The target is a DUF2258 domain-containing protein, or possibly one domain of it, from an unclassified Candidatus Hadarchaeia organism. The site spans several strands, a loop and part of a helix. The binder is a nanobody of 122 residues, numbered sequentially rather than by an antibody scheme. All structures and effects described here come from computation, not experiment.

Target sequence: MDITEFIGRSVNAPKFLGTLERQGWFVSYTILLAEKHVEDPEGKRIVVAVVLLGDYLWNIQTIRFEEVVYGAERTRRKKLENPPPEIAEKILEEIKHAFERAKELPDHIKKRLEEFKAQTATEAGSF

Starting nanobody: QVQLVESGGGLVQAGGSLRLSCAASGRTSSINLVGWFRQAPGKERDIVAAILRRSGYTYYADSVKGRFTISRDNAKNTVYLQMNSLKPEDTAVYYCNAELRDYELGITTWSWGQGTQVTVSS

The two are predicted to dock like this:
Amino acid sequence: MDITEFIGRSVNAPKFLGTLERQGWFVSYTILLAEKHVEDPEGKRIVVAVVLLGDYLWNIQTIRFEEVVYGAERTRRKKLENPPPEIAEKILEEIKHAFERAKELPDHIKKRLEEFKAQTATEAGSF
Amino acid sequence: QVQLVESGGGLVQAGGSLRLSCAASGRTSSINLVGWFRQAPGKERDIVAAILRRSGYTYYADSVKGRFTISRDNAKNTVYLQMNSLKPEDTAVYYCNAELRDYELGITTWSWGQGTQVTVSS
């Protein structure tokens, strides 16, 4: 299962985020973001999964992993290129499940998608 | 309920700076996110910047990246918007917004401040 198969695909954003929230994700409906904090099985770090949707097309723009870094002044997060495979697999299954439940788009998103595709085809190279 | 009070708006010349404050009171534990929005005359209210309460994640609209910084002071329940390198097109009423999540009811609501005017002159 590959993260990149979801990138660029539009969803019913309230339903997608609501499904992730019921699976224990923290979500914001203002910026269309979902985060899940998962302890590494060895207990040495906290892995954060992040999903971000675009506001106009409700397209999945980002799926990434980070790790929490505790500093003297503040807690930070840094990109984690190779998350533990069992964490990544579980996270991707949750994203896939939410995607399947939210793949039926409302009419206004369908319309935006059709308009976007038509504009991009006539303005080749402008996207 | 959550009440939001903005302050710090005013008139400033292009290239100048302002710092907006948003003080939150009431049931502040229900806040998921605090954001700044702006509305110019005849335009829709657009998001400018936001900060997630739990993680501190920050979001910026492309038009303000590198110029504006959102930050928080949890002890004061206050969120700030530092606005640098201001341009005439930044002129708007700036609104503080709180996203409130009621996990018992499974609903999200939003609380808004009354707004503060920012005017950037040439």

In the starting model, the nanobody's Asn32, Leu52 and Arg54 rest on target Phe26. Its Leu33, Phe37, Tyr57, Tyr59, Glu99 and Trp110 gather around the target's Tyr29–Thr30–Ile31 loop. Binder Ser55 hydrogen-bonds to target Glu35, and binder Arg101 forms a salt bridge with target Glu21. This design is the first baseline. Each variant is built on the baseline, the best design so far, and compared with it.

If L33M, L52I and W110F are applied, predicted binding goes down. Binder Ile52 still meets target Phe26, but positions 33 and 57 lose their packing on target Ile31. Phe110 lacks tryptophan's ring NH, and both the hydrogen bond to target Thr30 and the packing on Tyr29 disappear. Any of these losses could contribute.

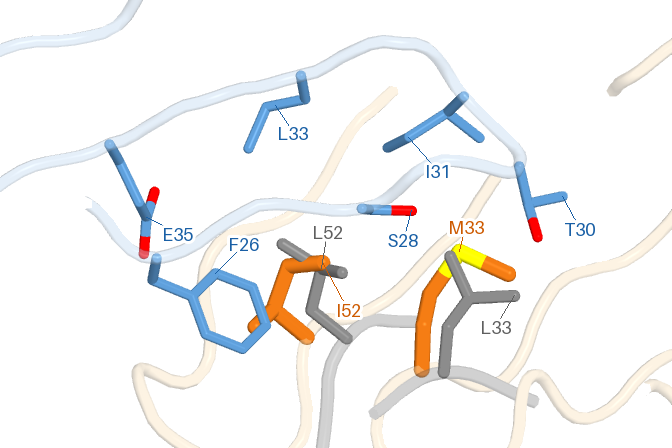
L52I and L33M near target Phe26, Thr30 and Ile31, with old side chains gray, new ones orange and target residues blue. Here and below, any dashes link polar atoms that lie close in one sampled model; the discussion ignores those that don't recur across predictions.

With R54Y and Y57R, modelled binding comes out far weaker than the baseline. These CDR2 replacements alter the side chains covering target Phe26, Ile31 and Leu33. The variant has no reliable placement, so no new contacts are available to explain the drop.

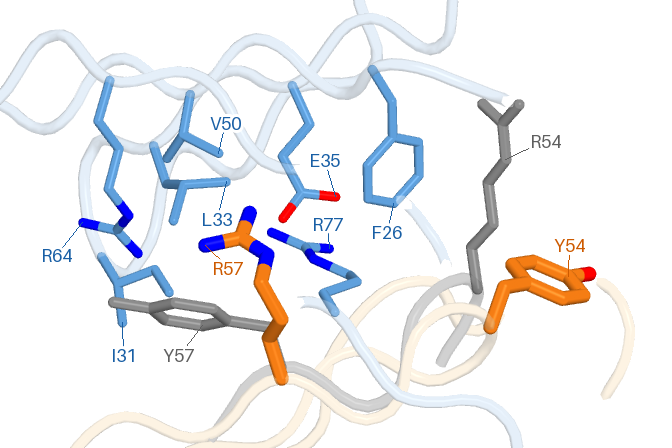
Y57R and R54Y, overlaid on the baseline pose, near target Phe26, Leu33 and Glu35.

The binder bearing L33A, E99R and Y103V is expected to stick far worse, and its position is uncertain. Glu99 in CDR3 normally hydrogen-bonds to target Ser28, Thr30 and the backbone of Tyr29 and Thr30. Arginine cannot accept hydrogen bonds as a carboxylate does, a plausible cause, though it is not tested alone.

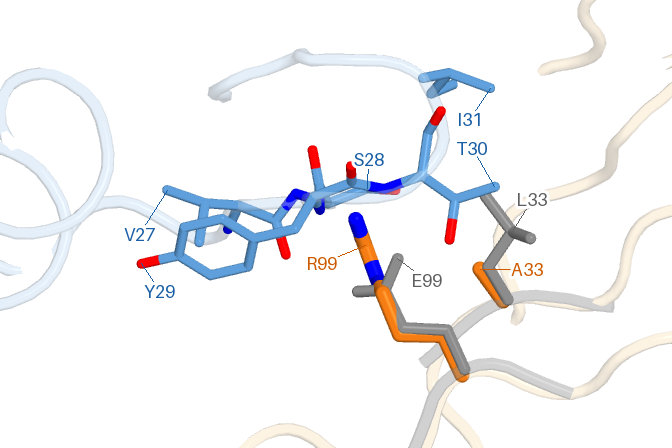
E99R and L33A, overlaid on the baseline pose, beside target Ser28, Tyr29 and Thr30.

Applying A50W and R54W sends predicted binding sharply down. In CDR2, Trp50 packs on target Ile31, which alanine only grazed, and Trp54 keeps the contact with target Phe26. However, framework Phe37 loses target Thr30 and binder Tyr57 loses Ile31, suggesting that the added bulk displaces existing packing.

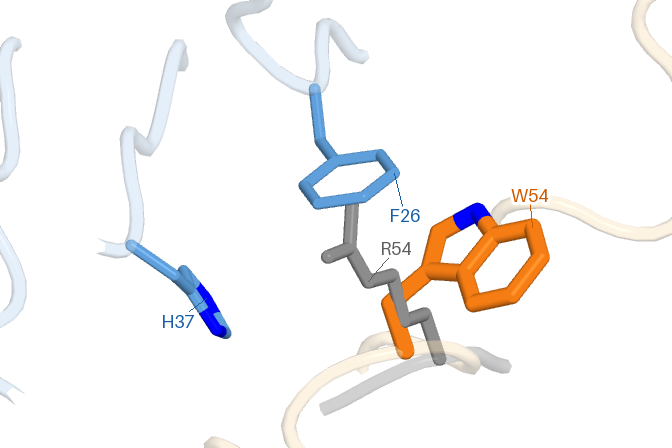
R54W beside target Phe26 and His37.

With N32V and R54Y, computed binding comes out stronger than the baseline. Val32 in CDR1 packs on target Ser28, whereas asparagine lay on Phe26. Binder Tyr54 makes no stable contact, and Leu52 also leaves Phe26, so the contacts do not readily explain the gain. The pair becomes part of the baseline.

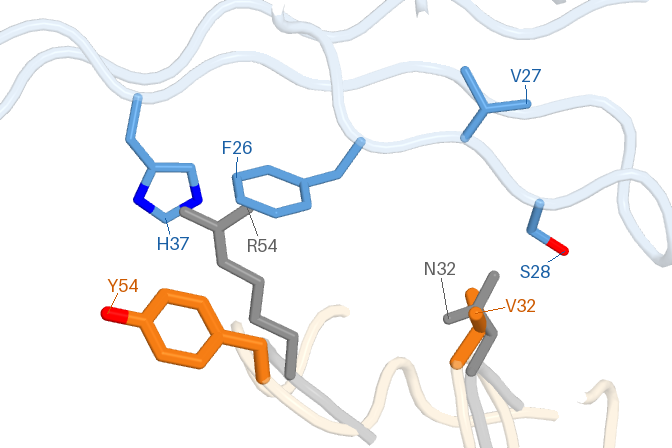
N32V and R54Y near target Phe26, Ser28 and His37.

The binder bearing L33K, Y57D and Y103F is predicted to stick far worse, with no dependable pose. Lys33 puts a charge where leucine packed on target Thr30 and Ile31. Asp57 gives up a ring that covered target Ile31, Leu33 and Arg77, and may be repelled by the nearby target Glu35.

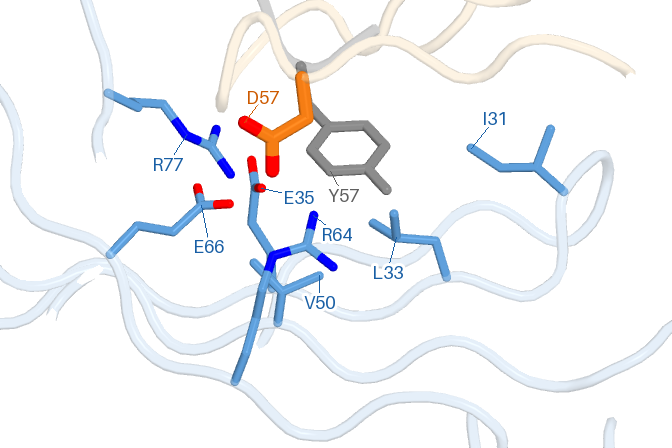
Y57D, overlaid on the baseline pose, facing target Leu33, Glu35 and Arg77.

If S55A, Y57L and Y59F are applied, expected binding falls steeply. Binder Ala55 cannot make serine's hydrogen bonds to target Glu35 and Arg77. Leu57 loses target Ile31, while Phe59 retains it. Binder Val32 and Leu52 pick up target Phe26, but this apparently does not compensate.

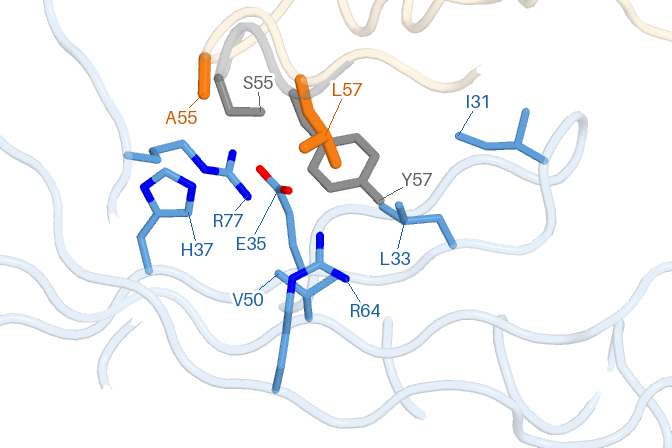
Y57L and S55A near target Ile31, Glu35 and Arg77.

With A50L and N97Q, modelled binding is much weaker, and the binder cannot be placed with confidence. Its Ala50 and Asn97 only brush target Ile31 and Thr30, respectively. Both replacements are larger, so crowding near the loop is possible, as with Trp50.

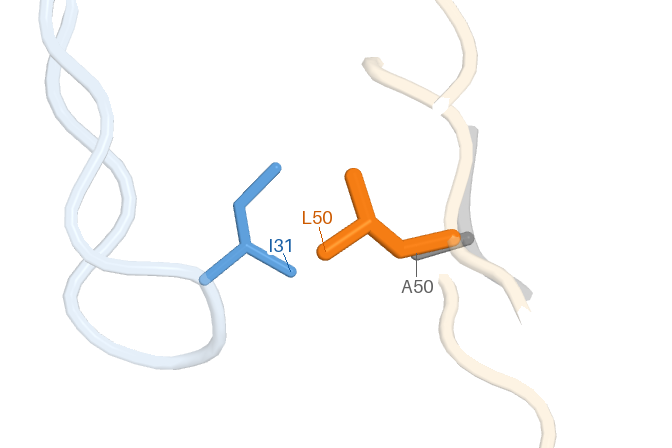
A50L, overlaid on the baseline pose, next to target Ile31.

The binder bearing L33A, Y57R and G106W is predicted to stick better than the baseline. Arg57 keeps the packing on target Leu33 and Arg77 and adds salt bridges to Glu35 and Glu66, despite the like charges of target Arg64 and Arg77 nearby. Trp106 in CDR3 reaches target Glu21, where glycine had no steady contact. Binder Ala33 gives up its loop packing, Val32 and Leu52 settle on target Phe26, and Ser55 now bonds to Arg77 through a backbone hydrogen bond.

All three replacements are carried forward. L33A and Y57R each appeared earlier in a much poorer variant, so the accompanying residues evidently matter.

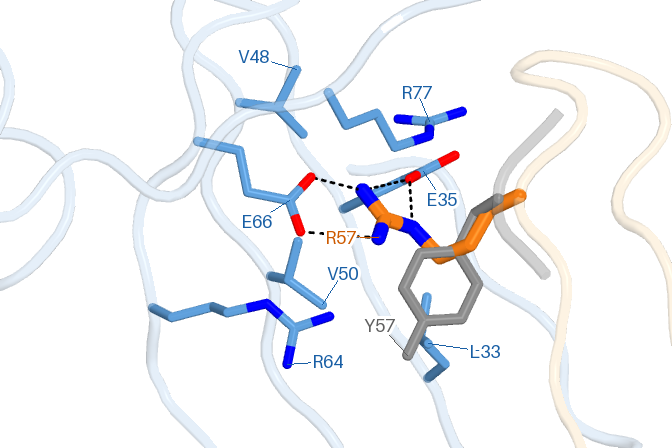
Y57R among target Leu33, Glu35, Arg64, Glu66 and Arg77.

If G56N is applied, predicted binding stays flat. The CDR2 glycine lies just within reach of target Arg77, and asparagine finds no lasting partner. The baseline keeps Gly56.

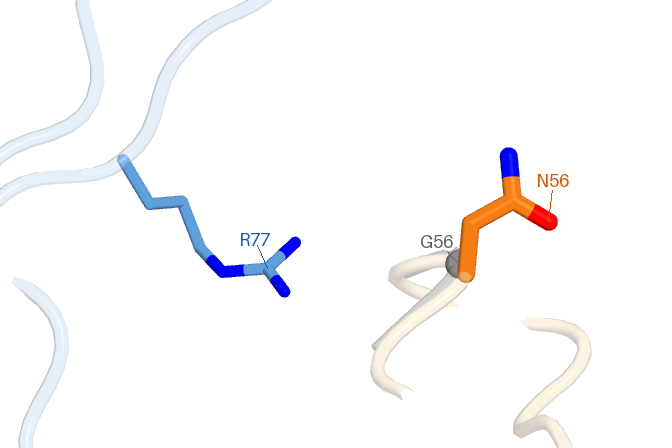
G56N near target Arg77.

With T108Y, computed binding is about equal to the baseline. In CDR3, Tyr108 packs on target Tyr29, which threonine only skimmed, and hydrogen-bonds to target Glu21. Binder Arg101 and Tyr103 also gain contacts in this area. The extra contacts bring no clear benefit, and Thr108 stays.

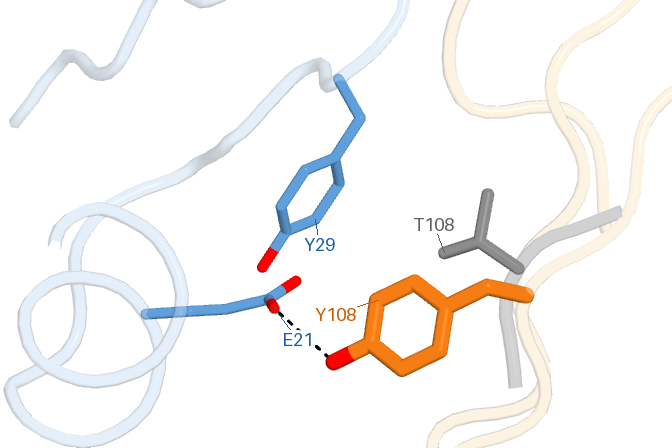
T108Y with target Glu21 and Tyr29.

The binder bearing S55E is expected to stick far worse. Position 55 loses its hydrogen bonds to target Glu35 and Arg77 and packs on His37 instead, and the whole pose shifts. A longer, negative side chain probably suits the neighborhood of Glu35 poorly. As with Ala55, the drop accompanies loss of the serine hydroxyl.

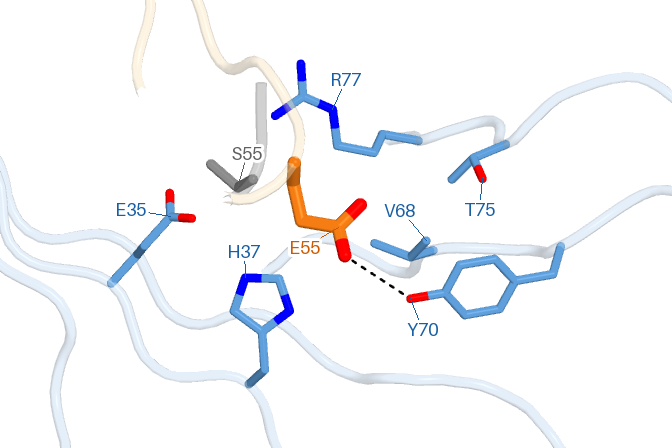
S55E near target Glu35, His37 and Arg77.

Applying A50P, L52F and E99Q lowers predicted binding greatly and leaves the pose unresolved. Pro50 constrains the binder's backbone, Phe52 adds bulk at target Phe26, and Gln99 removes the charge facing the target loop. The causes cannot be separated, although this is another large drop that involves replacing Glu99.

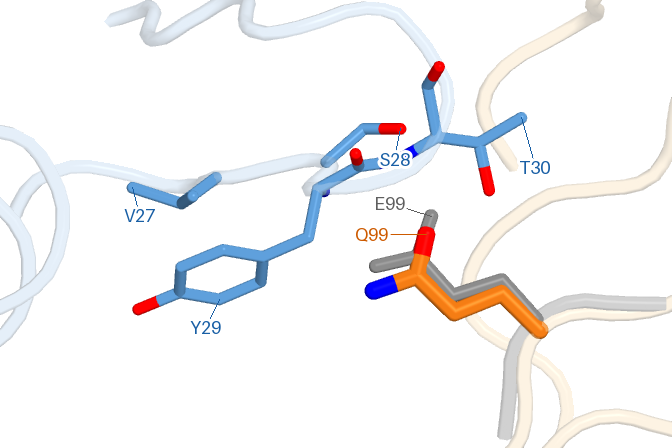
E99Q, overlaid on the baseline pose, beside target Ser28, Tyr29 and Thr30.

With R57K, N97S and Y103L, modelled binding comes out far weaker, without a trustworthy pose. Lysine keeps the charge but lacks arginine's broad guanidinium group, so it may bridge target Glu35 and Glu66 less well. Binder Asn97 and Tyr103 had only marginal contacts, but their replacements could also matter.

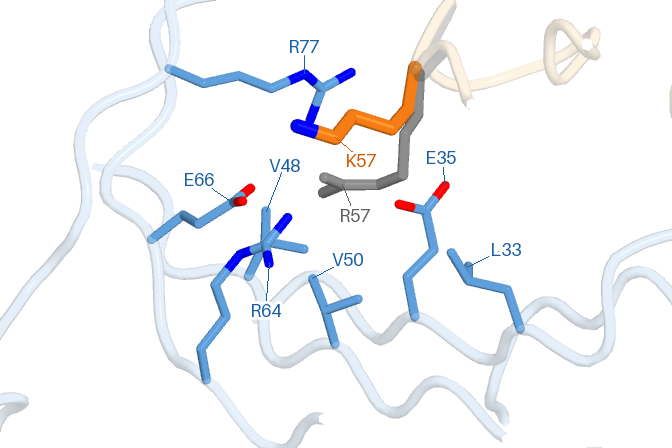
R57K, overlaid on the baseline pose, near target Glu35 and Glu66.

The binder bearing R53L is predicted to stick better. Neither side chain at this CDR2 position has a steady target contact. The gains appear at binder Arg101, which now packs on target Glu21 and Tyr29 and hydrogen-bonds to the backbone of Val27. The effect is presumably indirect, perhaps through loop shape or reduced positive charge. Leu53 joins the baseline.

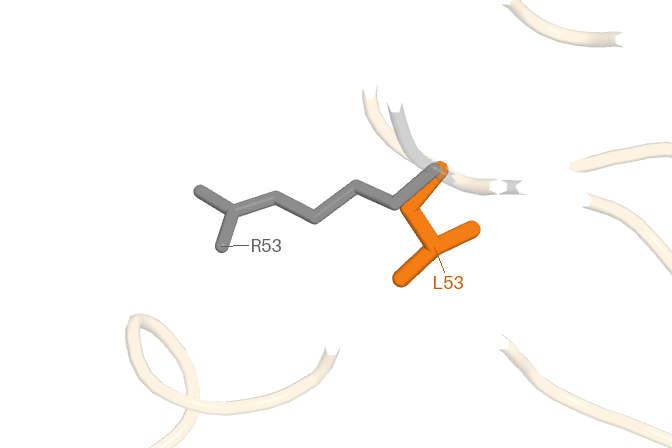
R53L, with no target residue close enough to be drawn.

If Y59M is applied, expected binding stays level. Methionine packs on target Ile31 as tyrosine does, suggesting that this contact needs nonpolar surface more than a ring. Binder Tyr103 gains a hydrogen bond to target Glu21, but the baseline retains Tyr59.

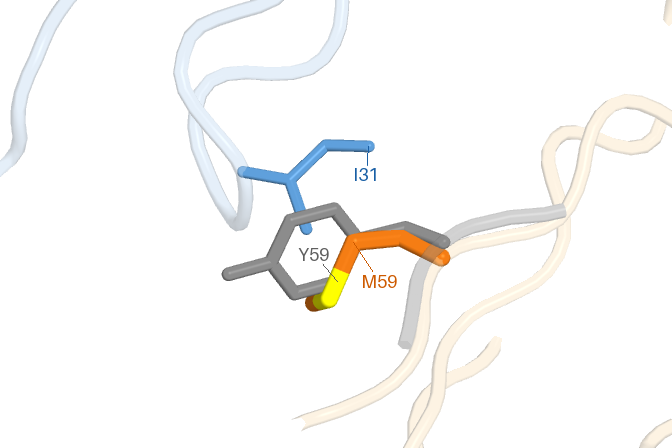
Y59M against target Ile31.

With R57F, computed binding is far weaker than the baseline. Phenylalanine packs on target Ile31, Leu33 and Glu35, but the salt bridges to Glu35 and Glu66 vanish, along with the backbone hydrogen bond between binder Ser55 and target Arg77. This lone replacement shows that Arg57 matters in this background, probably through its charge pairing.

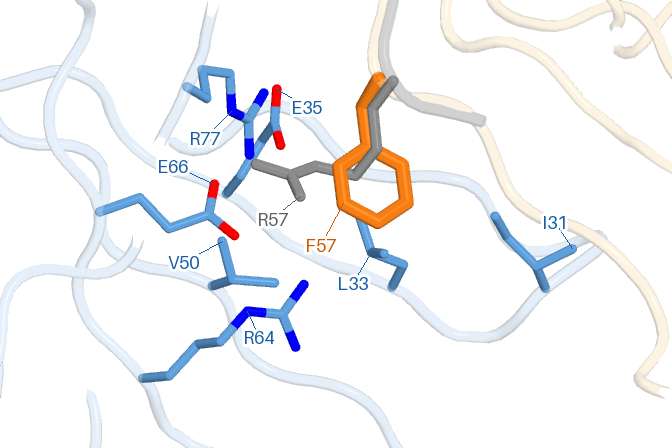
R57F near target Ile31, Leu33, Glu35 and Glu66.

The best design overall carries N32V, L33A, R53L, R54Y, Y57R and G106W. It is predicted to bind far better than the starting nanobody, and its interface is modelled with confidence.

Final nanobody: QVQLVESGGGLVQAGGSLRLSCAASGRTSSIVAVGWFRQAPGKERDIVAAILLYSGRTYYADSVKGRFTISRDNAKNTVYLQMNSLKPEDTAVYYCNAELRDYELWITTWSWGQGTQVTVSS

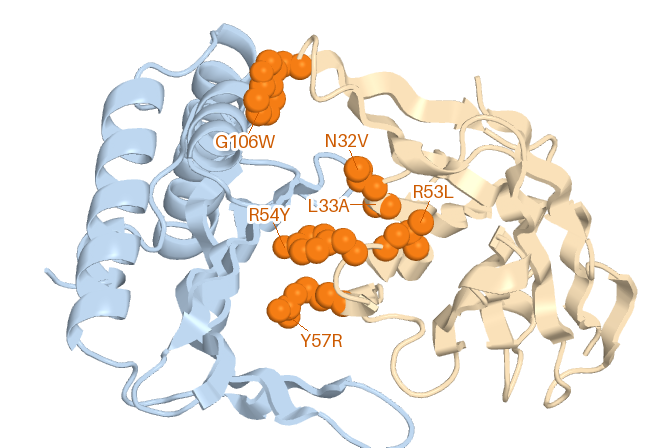
The final complex, with the target pale blue, the binder pale orange and side chains that differ from the start as orange spheres.

The predictions favor a binder with polar anchors in two places. At target Glu35 and Glu66, they favor arginine at binder position 57, supported by a small hydroxyl-bearing serine at 55. These have the most direct evidence, since R57F and S55E each cause a large predicted loss alone. At target Ser28, Tyr29 and Thr30, the favored design keeps the carboxylate of Glu99 and the ring and NH donor of Trp110, though both are only replaced in combination.

Nonpolar and aromatic side chains surround these anchors. Binder Val32, Leu52 and Tyr54 cover target Phe26, binder Phe37 meets Thr30, and either tyrosine or methionine at 59 serves Ile31. On the target helix, binder Arg101 pairs with Glu21 while Tyr103 and Trp106 pack against it, with Trp106 also reaching Arg22. Leucine is preferred to arginine at binder position 53, even without direct contact.

The predictions argue against an acidic residue at 55 and against trading the salt bridges at 57 for nonpolar packing. More tentatively, they disfavor replacing Ala50 with something larger or removing the charge of Glu99. Additional contacts, such as those of Tyr108, do not necessarily improve predicted binding.